# An antibody Fv against a Spo0A C-terminal domain-containing protein

The target is a sporulation initiation factor Spo0A C-terminal domain-containing protein from Bacillota, possibly one domain of it.

Target sequence: MNKKSIYRKVAKEYGVSVQEVKQEMQAALEHTYKNTPNDGITGAWQNKVPKKGEIPTPDELLRYAQREFLWKENGKG

Starting Fv: VH: QVQLVQSGAEVQKPGASVKVSCKASGYILVLYSMNWVRQATGQGLEWMGWMILFSGRTGYAQKFQGRVTLTRNTSISTAYMELTSLRSEDTAVYYCATRDIFSLPSPLRLDYWGQGTLVTVSS VL: DIQLTQSPSSLSASVGDSVTITCRASQGIGSDLAWYQQRPGKVPEVLIYAASNLQSGVPSRFSGSGSGTDFTLTISSLQPEDVATYYCQKDSSAQWTFGQGTRLEIK

The two are predicted to dock like this:
Amino acid sequence: MNKKSIYRKVAKEYGVSVQEVKQEMQAALEHTYKNTPNDGITGAWQNKVPKKGEIPTPDELLRYAQREFLWKENGKG
Amino acid sequence: QVQLVQSGAEVQKPGASVKVSCKASGYILVLYSMNWVRQATGQGLEWMGWMILFSGRTGYAQKFQGRVTLTRNTSISTAYMELTSLRSEDTAVYYCATRDIFSLPSPLRLDYWGQGTLVTVSS
Amino acid sequence: DIQLTQSPSSLSASVGDSVTITCRASQGIGSDLAWYQQRPGKVPEVLIYAASNLQSGVPSRFSGSGSGTDFTLTISSLQPEDVATYYCQKDSSAQWTFGQGTRLEIK
């Protein structure tokens, strides 16, 4: 399933527009990356997400999540 | 390791309110909704509502509309379920549970449940 | 709202038996159905998602089938640890519905 289809599925299921999904995800990502919880875990996962800027885009996050599943299967982790 | 840790057991009188917290750690919470489910002793699972964590948008089961409110803190790491106008039949274990909203294959679990919070409503 | 009705409400079987639990939806739900196991004193855990997909780490003696309105969970070669209540769930991110549960006891 490509990223456009993923956003449309979420938008349809929750009754919002695709633009709203992307804008709200971006705002949450910005807040989350600027306010990392002091739990010893979240910061490590945030640093693993490839990103061109300081804050990953929704597309960058989705691409990372999809790729990470394939790596874990190979690593028998 | 991803975890959902809920607040401790509550005892309330009829007519009061209860607010149960659910703290998530180890998640990329932008990818998830938080759902709330309750279970009275010896009874089945009853869904109460959802929240999209990145937006704070909510949806409620019709049975609970008007009595349940789902919120989250500003860091979106803690979700809350508040149930008002409590009755004895609201006595149950209340669970929070995450659901990936993008249906992604992941080391990020598709479905994980908190340990449950017993809420007892008695005179 | 969609209702899910499980059958039977309870059953008792012996180790090594094969059992079948059914779930009927009040209207078509495609393959949007999950099966959960709740062992005594434990939180619910997913066994099957999207009607027939086995969750990672779940023994292969569990299998799911069906689409539309009629769904089946089959447990082959029952083991003592399978004592639990089993629930079907409409597997939608926007609204969950649970069946009433099927209690399984082992003699």

The site is largely helical. Its nonpolar residues include I6, V10, M25, L61 and L62, and the starting Fv also meets the aromatic Y14 and the acidic E13, E20 and E24. Target residues carry no prefix, while H: and L: mark the binder's heavy and light chains, each numbered sequentially. All structures and outcomes here are a model's predictions, untested by experiment.

Each candidate is made from and compared with the working design, the best so far, initially the starting Fv.

## 1. H:Y27R/H:L31Y

This candidate ranks far lower. In CDR-H1, H:Y27 only grazes T42, whereas H:L31 rests against L61. The mutant cannot be placed reliably, so either the added charge or the larger ring could be responsible.

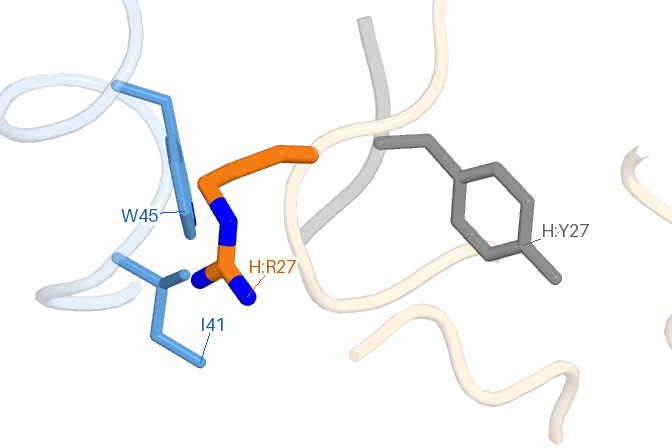
H:Y27R overlaid on the earlier pose near I41 and W45, with the old side chain gray, the new one orange and target residues blue. Each close-up shows one of several predicted models, with close polar atoms joined by dashes; a bond that most other predictions lack is treated as absent in the text.

## 2. H:F102Y/H:L104S

The pair is predicted to diminish binding. H:F102 of CDR-H3 sits among I6, V10, M25 and L62, with H:L104 brushing the same patch. The new pose is uncertain, but hydroxyl groups plausibly suit this oily surface poorly.

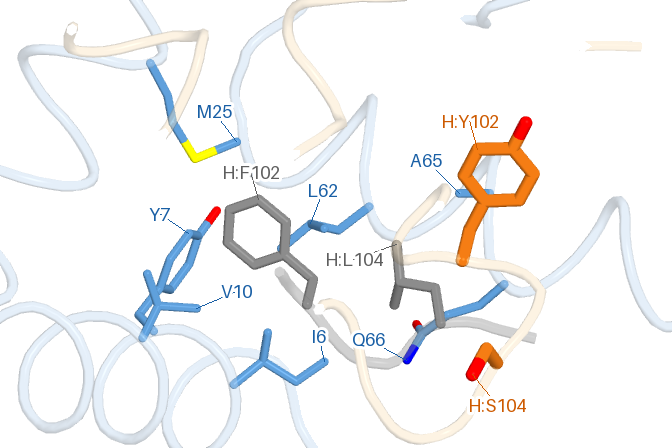
H:F102Y/H:L104S overlaid on the earlier pose, with I6, V10, M25 and L62.

## 3. H:I52Y/H:I101V

By the model, this Fv is much less likely to bind. Both isoleucines lie against Y14, and no dependable pose emerges without them. Enlarging one while shortening the other may spoil the fit around that ring.

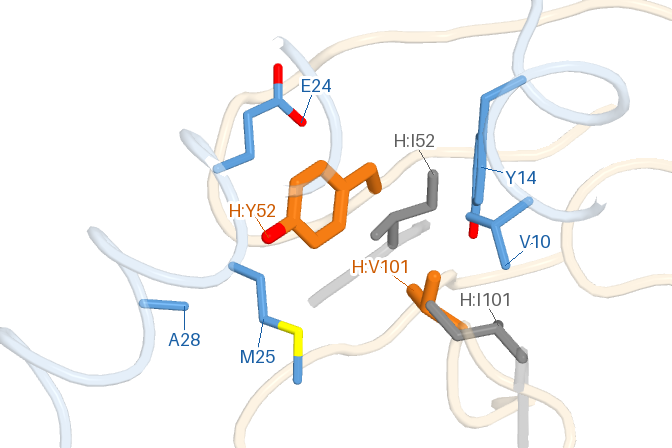
H:I52Y/H:I101V with V10, Y14, E24 and M25.

## 4. H:L31F/L:S93D

The candidate ranks lower. The pose shifts, and H:F31 meets E24 and M25 where leucine met L61; H:I28 also leaves L61. L:S93 hydrogen-bonds to E13 and touches Y14, whereas L:D93 has only a backbone hydrogen bond to E13. A carboxylate may be unwelcome beside that glutamate.

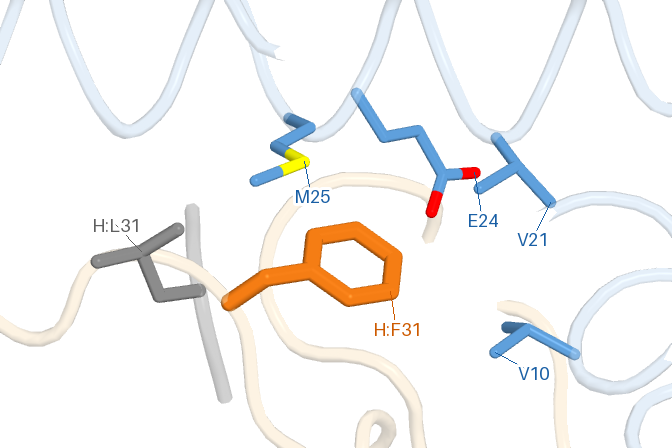
H:L31F near V21, E24 and M25, with the old binder overlaid on the new pose.

## 5. H:R57H/H:P107L

Predicted binding diminishes sharply. H:R57 of CDR-H2 touches V16 and forms salt bridges with E20 and E24, while H:P107 contacts E68 and K72. The mutant has no reliable pose, but histidine, shorter and mostly neutral, probably cannot replace those bridges.

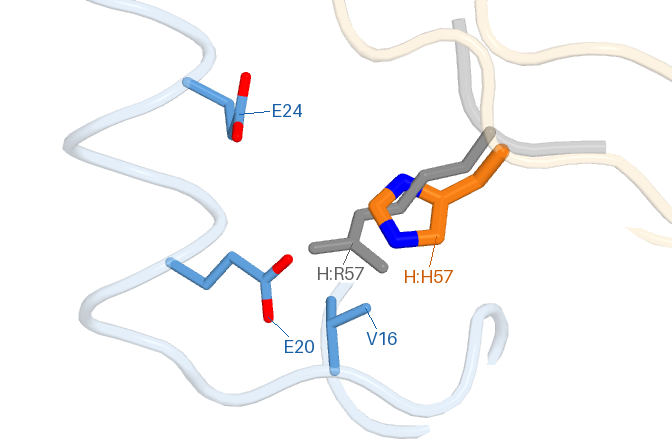
H:R57H with V16, E20 and E24.

## 6. H:L31F/H:F102Y

The model finds this candidate less likely to bind. In a shifted pose, H:F31 has no steady partner, and H:Y102 lies on L62 and A65, having left I6, V10 and M25. New contacts from H:Y32 to V10, Y14 and V21 apparently do not compensate.

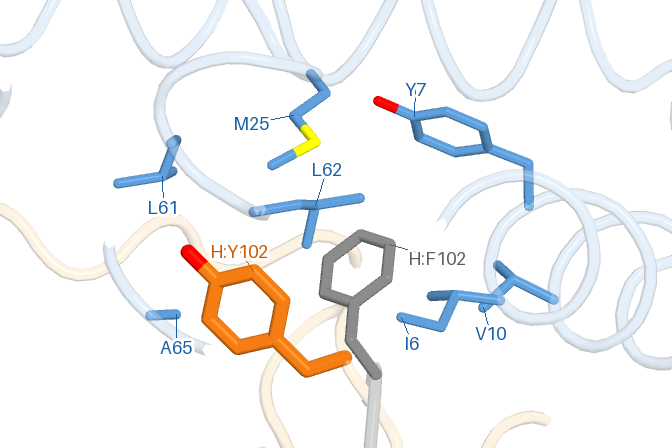
H:F102Y with I6, V10, M25, L62 and A65.

## 7. H:I101K/H:F102M

These mutations rank far below the working design. They replace the side chains facing Y14 and the nonpolar patch, and the new contacts cannot be assigned. Burying a lysine charge could be costly, as could trading a rigid ring for flexible methionine.

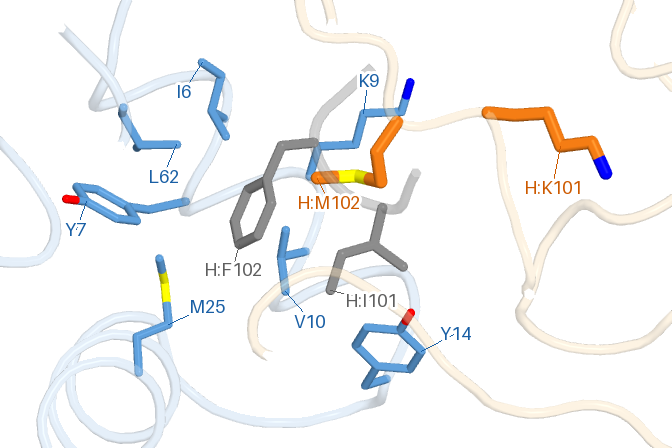
H:I101K/H:F102M with I6, V10, Y14, M25 and L62.

## 8. H:F102L/H:S103T

Binding is predicted to diminish. H:S103 originally hydrogen-bonds to K9, next to the nonpolar contacts of H:F102; the mutant's placement is uncertain. Leucine may fill the patch less fully, or threonine's extra methyl may disturb the hydrogen bond.

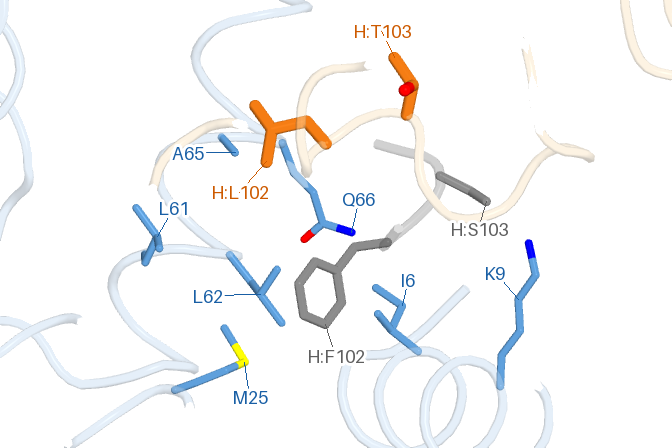
H:F102L/H:S103T overlaid on the earlier pose, with I6, K9, M25 and L62.

## 9. H:F102Y/H:S106I

This candidate ranks much lower. H:S106 only skims F69, so the main contacts at stake belong to H:F102. With no trustworthy pose the cause stays open, although tyrosine here has now ranked lower alongside three different mutations.

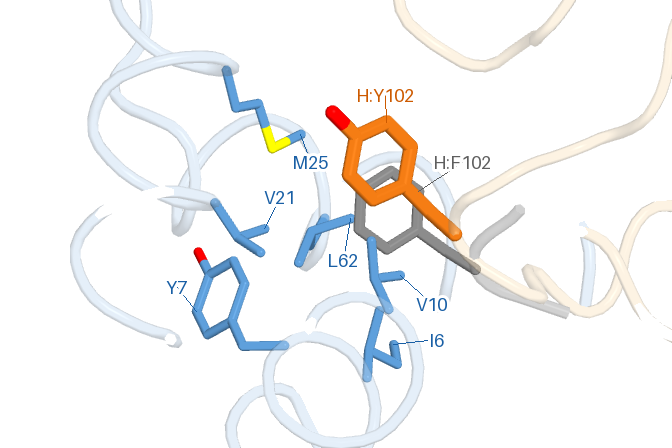
H:F102Y with I6, V10, V21, M25 and L62.

## 10. H:V30E/H:L31Y

The Fv becomes less likely to bind, by the model. H:V30 contacts M25, A28, L29 and L61, but H:E30 meets the target's H31 instead. H:Y31 exchanges L61 for A28 and T32. The shifted pose also takes H:F54 off V21 and E24, and gives L:D32 a salt bridge with K9 but a like-charged neighbor in E13. Glutamate probably fits the original nonpolar surroundings poorly.

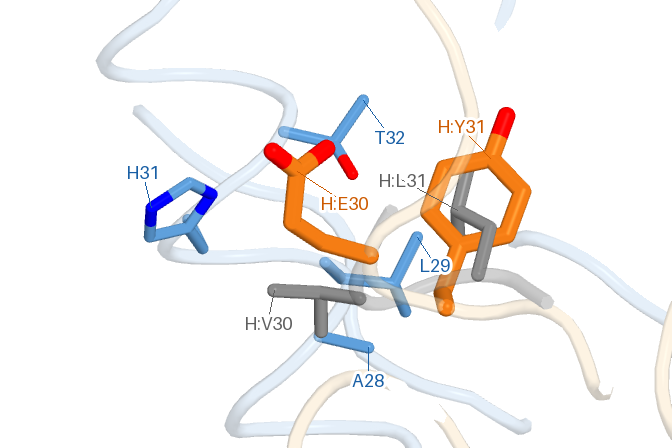
H:V30E/H:L31Y near target A28, L29, H31 and T32, with the old binder overlaid on the new pose.

## 11. H:P107S/L:S93L

The pair is predicted to boost binding, and both mutations enter the working design. In CDR-L3, L:L93 gives up serine's hydrogen bond to E13 but nestles against V10, E13 and Y14, with a backbone hydrogen bond to Y14. H:S107 loses proline's contacts with E68 and K72 and finds no steady replacement. Elsewhere, H:R57 gains packing against E24, and H:S103 loses its bond to K9. Leucine's broader nonpolar contact is a plausible source of the gain, though neither mutation is tested alone.

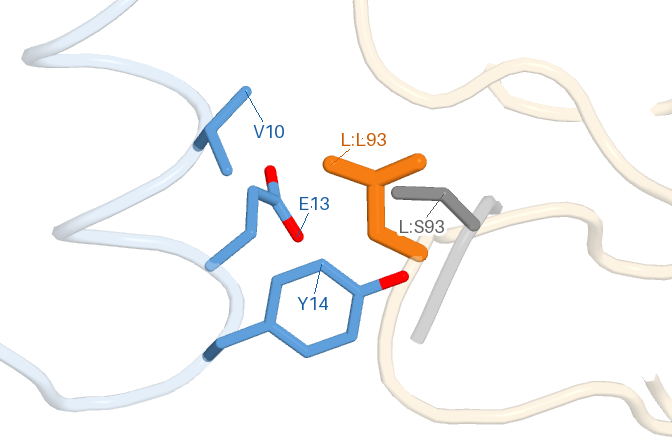
L:S93L with V10, E13 and Y14.

## 12. H:I52W/H:F54P

Against the new working design, this candidate ranks far lower. H:I52 touches Y14, and H:F54 covers V21, E24 and M25. No reliable pose follows. Tryptophan may crowd Y14, while proline removes an aromatic face and could distort CDR-H2.

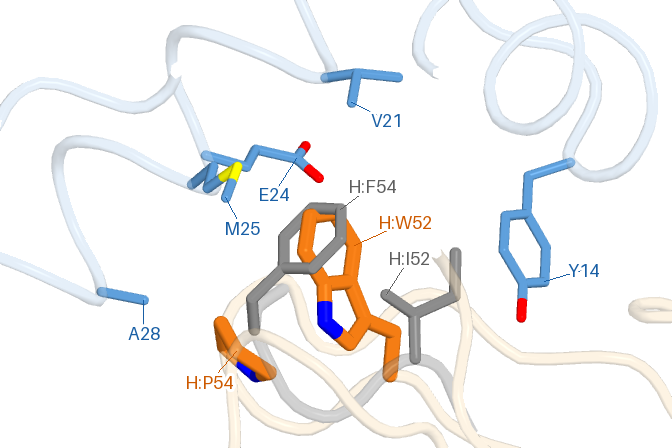
H:I52W/H:F54P with Y14, V21, E24 and M25.

## 13. H:I28V/H:R57Y

The model makes binding much less likely. H:I28 now lies against W45, L61 and Y64, and H:R57 still pairs with E20 and E24. The mutant's contacts are uncertain, but valine's shorter reach and tyrosine's lack of positive charge could both contribute.

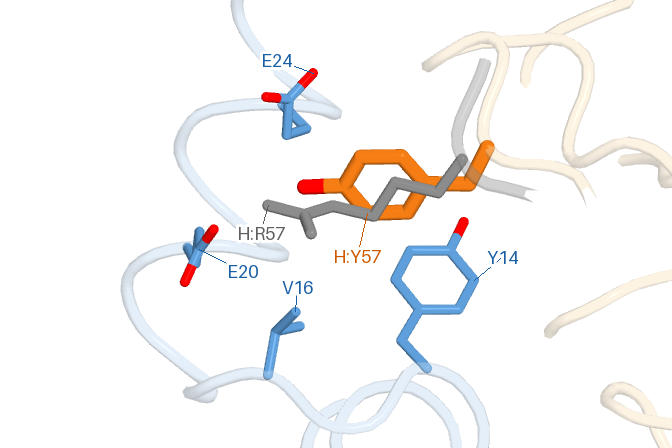
H:R57Y with Y14, V16, E20 and E24.

## 14. H:I28G/H:L108F

These changes are predicted to diminish binding greatly. Glycine removes the side chain that meets W45, L61 and Y64, whereas H:L108 has no steady contact to lose. Lost packing and a looser CDR-H1 are plausible causes, but without a dependable pose phenylalanine cannot be excluded.

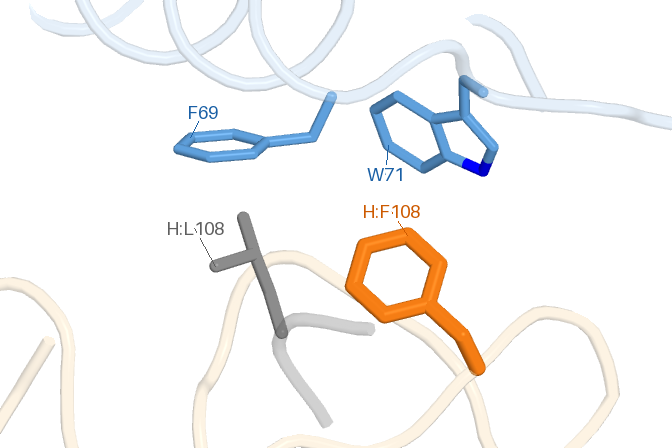
H:L108F overlaid on the earlier pose, with F69 and W71.

## 15. H:I52L/H:L108P

This candidate ranks higher and becomes the working design. H:L52 keeps the Y14 contact, and H:P108 meets E73 where leucine had no steady partner. As the pose shifts, H:F102 adds V21, H:L104 reaches M1, and H:S103 gains a backbone hydrogen bond to K9. H:P105 leaves F69, and L:L93 leaves V10. Proline may favor a better-fitting CDR-H3 shape, but its effect cannot be separated from that of H:I52L.

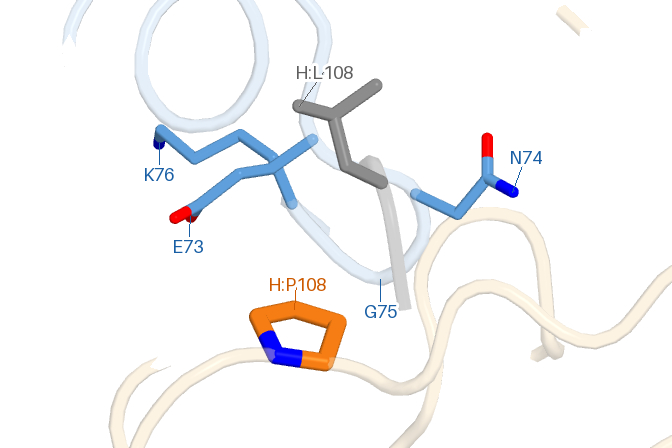
H:L108P near E73, N74, G75 and K76, with the old binder overlaid on the new pose.

## 16. H:S55N/H:P108F

By the model, the candidate is less likely to bind, so the working design stays. H:N55 touches E24 as serine does, while H:F108 meets A65 instead of E73. In the altered pose H:F102 gains Y7, but H:R57 loses its packing and salt bridge with E24, and H:S103 its bond to K9. Those losses may outweigh the new contacts.

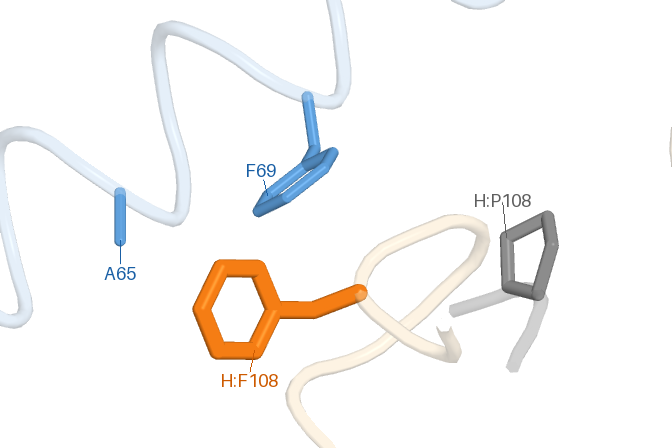
H:P108F near A65 and F69, with the old binder overlaid on the new pose.

## The best design

The best design carries H:I52L/H:P107S/H:L108P/L:S93L, from candidates 11 and 15. It ranks far higher than the starting Fv, and its interface is predicted with confidence.

Final Fv: VH: QVQLVQSGAEVQKPGASVKVSCKASGYILVLYSMNWVRQATGQGLEWMGWMLLFSGRTGYAQKFQGRVTLTRNTSISTAYMELTSLRSEDTAVYYCATRDIFSLPSSPRLDYWGQGTLVTVSS VL: DIQLTQSPSSLSASVGDSVTITCRASQGIGSDLAWYQQRPGKVPEVLIYAASNLQSGVPSRFSGSGSGTDFTLTISSLQPEDVATYYCQKDSLAQWTFGQGTRLEIK

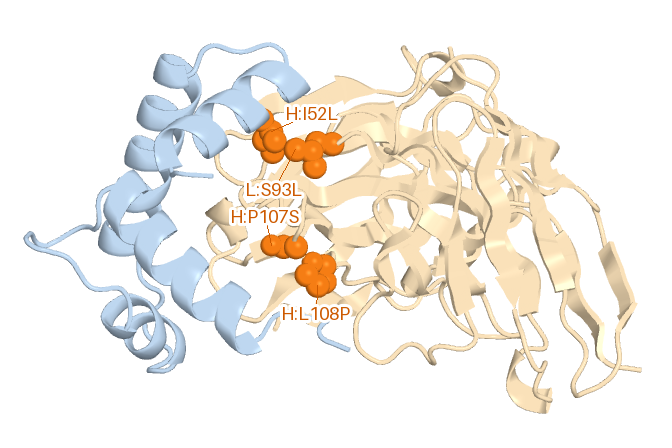
The whole final complex, target pale blue and binder pale orange, with side chains that differ from the start as orange spheres.

## What this target wants from a binder

The predictions favor a nonpolar core: H:F102 against I6, V10, V21, M25 and L62, H:F54 across V21, E24 and M25, and aliphatic H:I28, H:V30 and H:L31 around L61. Around Y14 they favor H:W50 together with the medium-sized aliphatic residues H:L52, H:I101 and L:L93.

The favored polar contacts are salt bridges from the long, positive H:R57 to E20 and E24, and a backbone hydrogen bond from H:S103 to K9. In the final pose, H:S107 also hydrogen-bonds to E73, beside the compact H:P108.

Because mutations come in pairs, preferences at single positions remain inferences. With that caution, the predictions argue against replacing H:F102 or H:R57, shortening H:I28, putting aromatic rings at heavy-chain positions 31, 52 or 108, and introducing charge at heavy-chain positions 30 and 101 or light-chain position 93.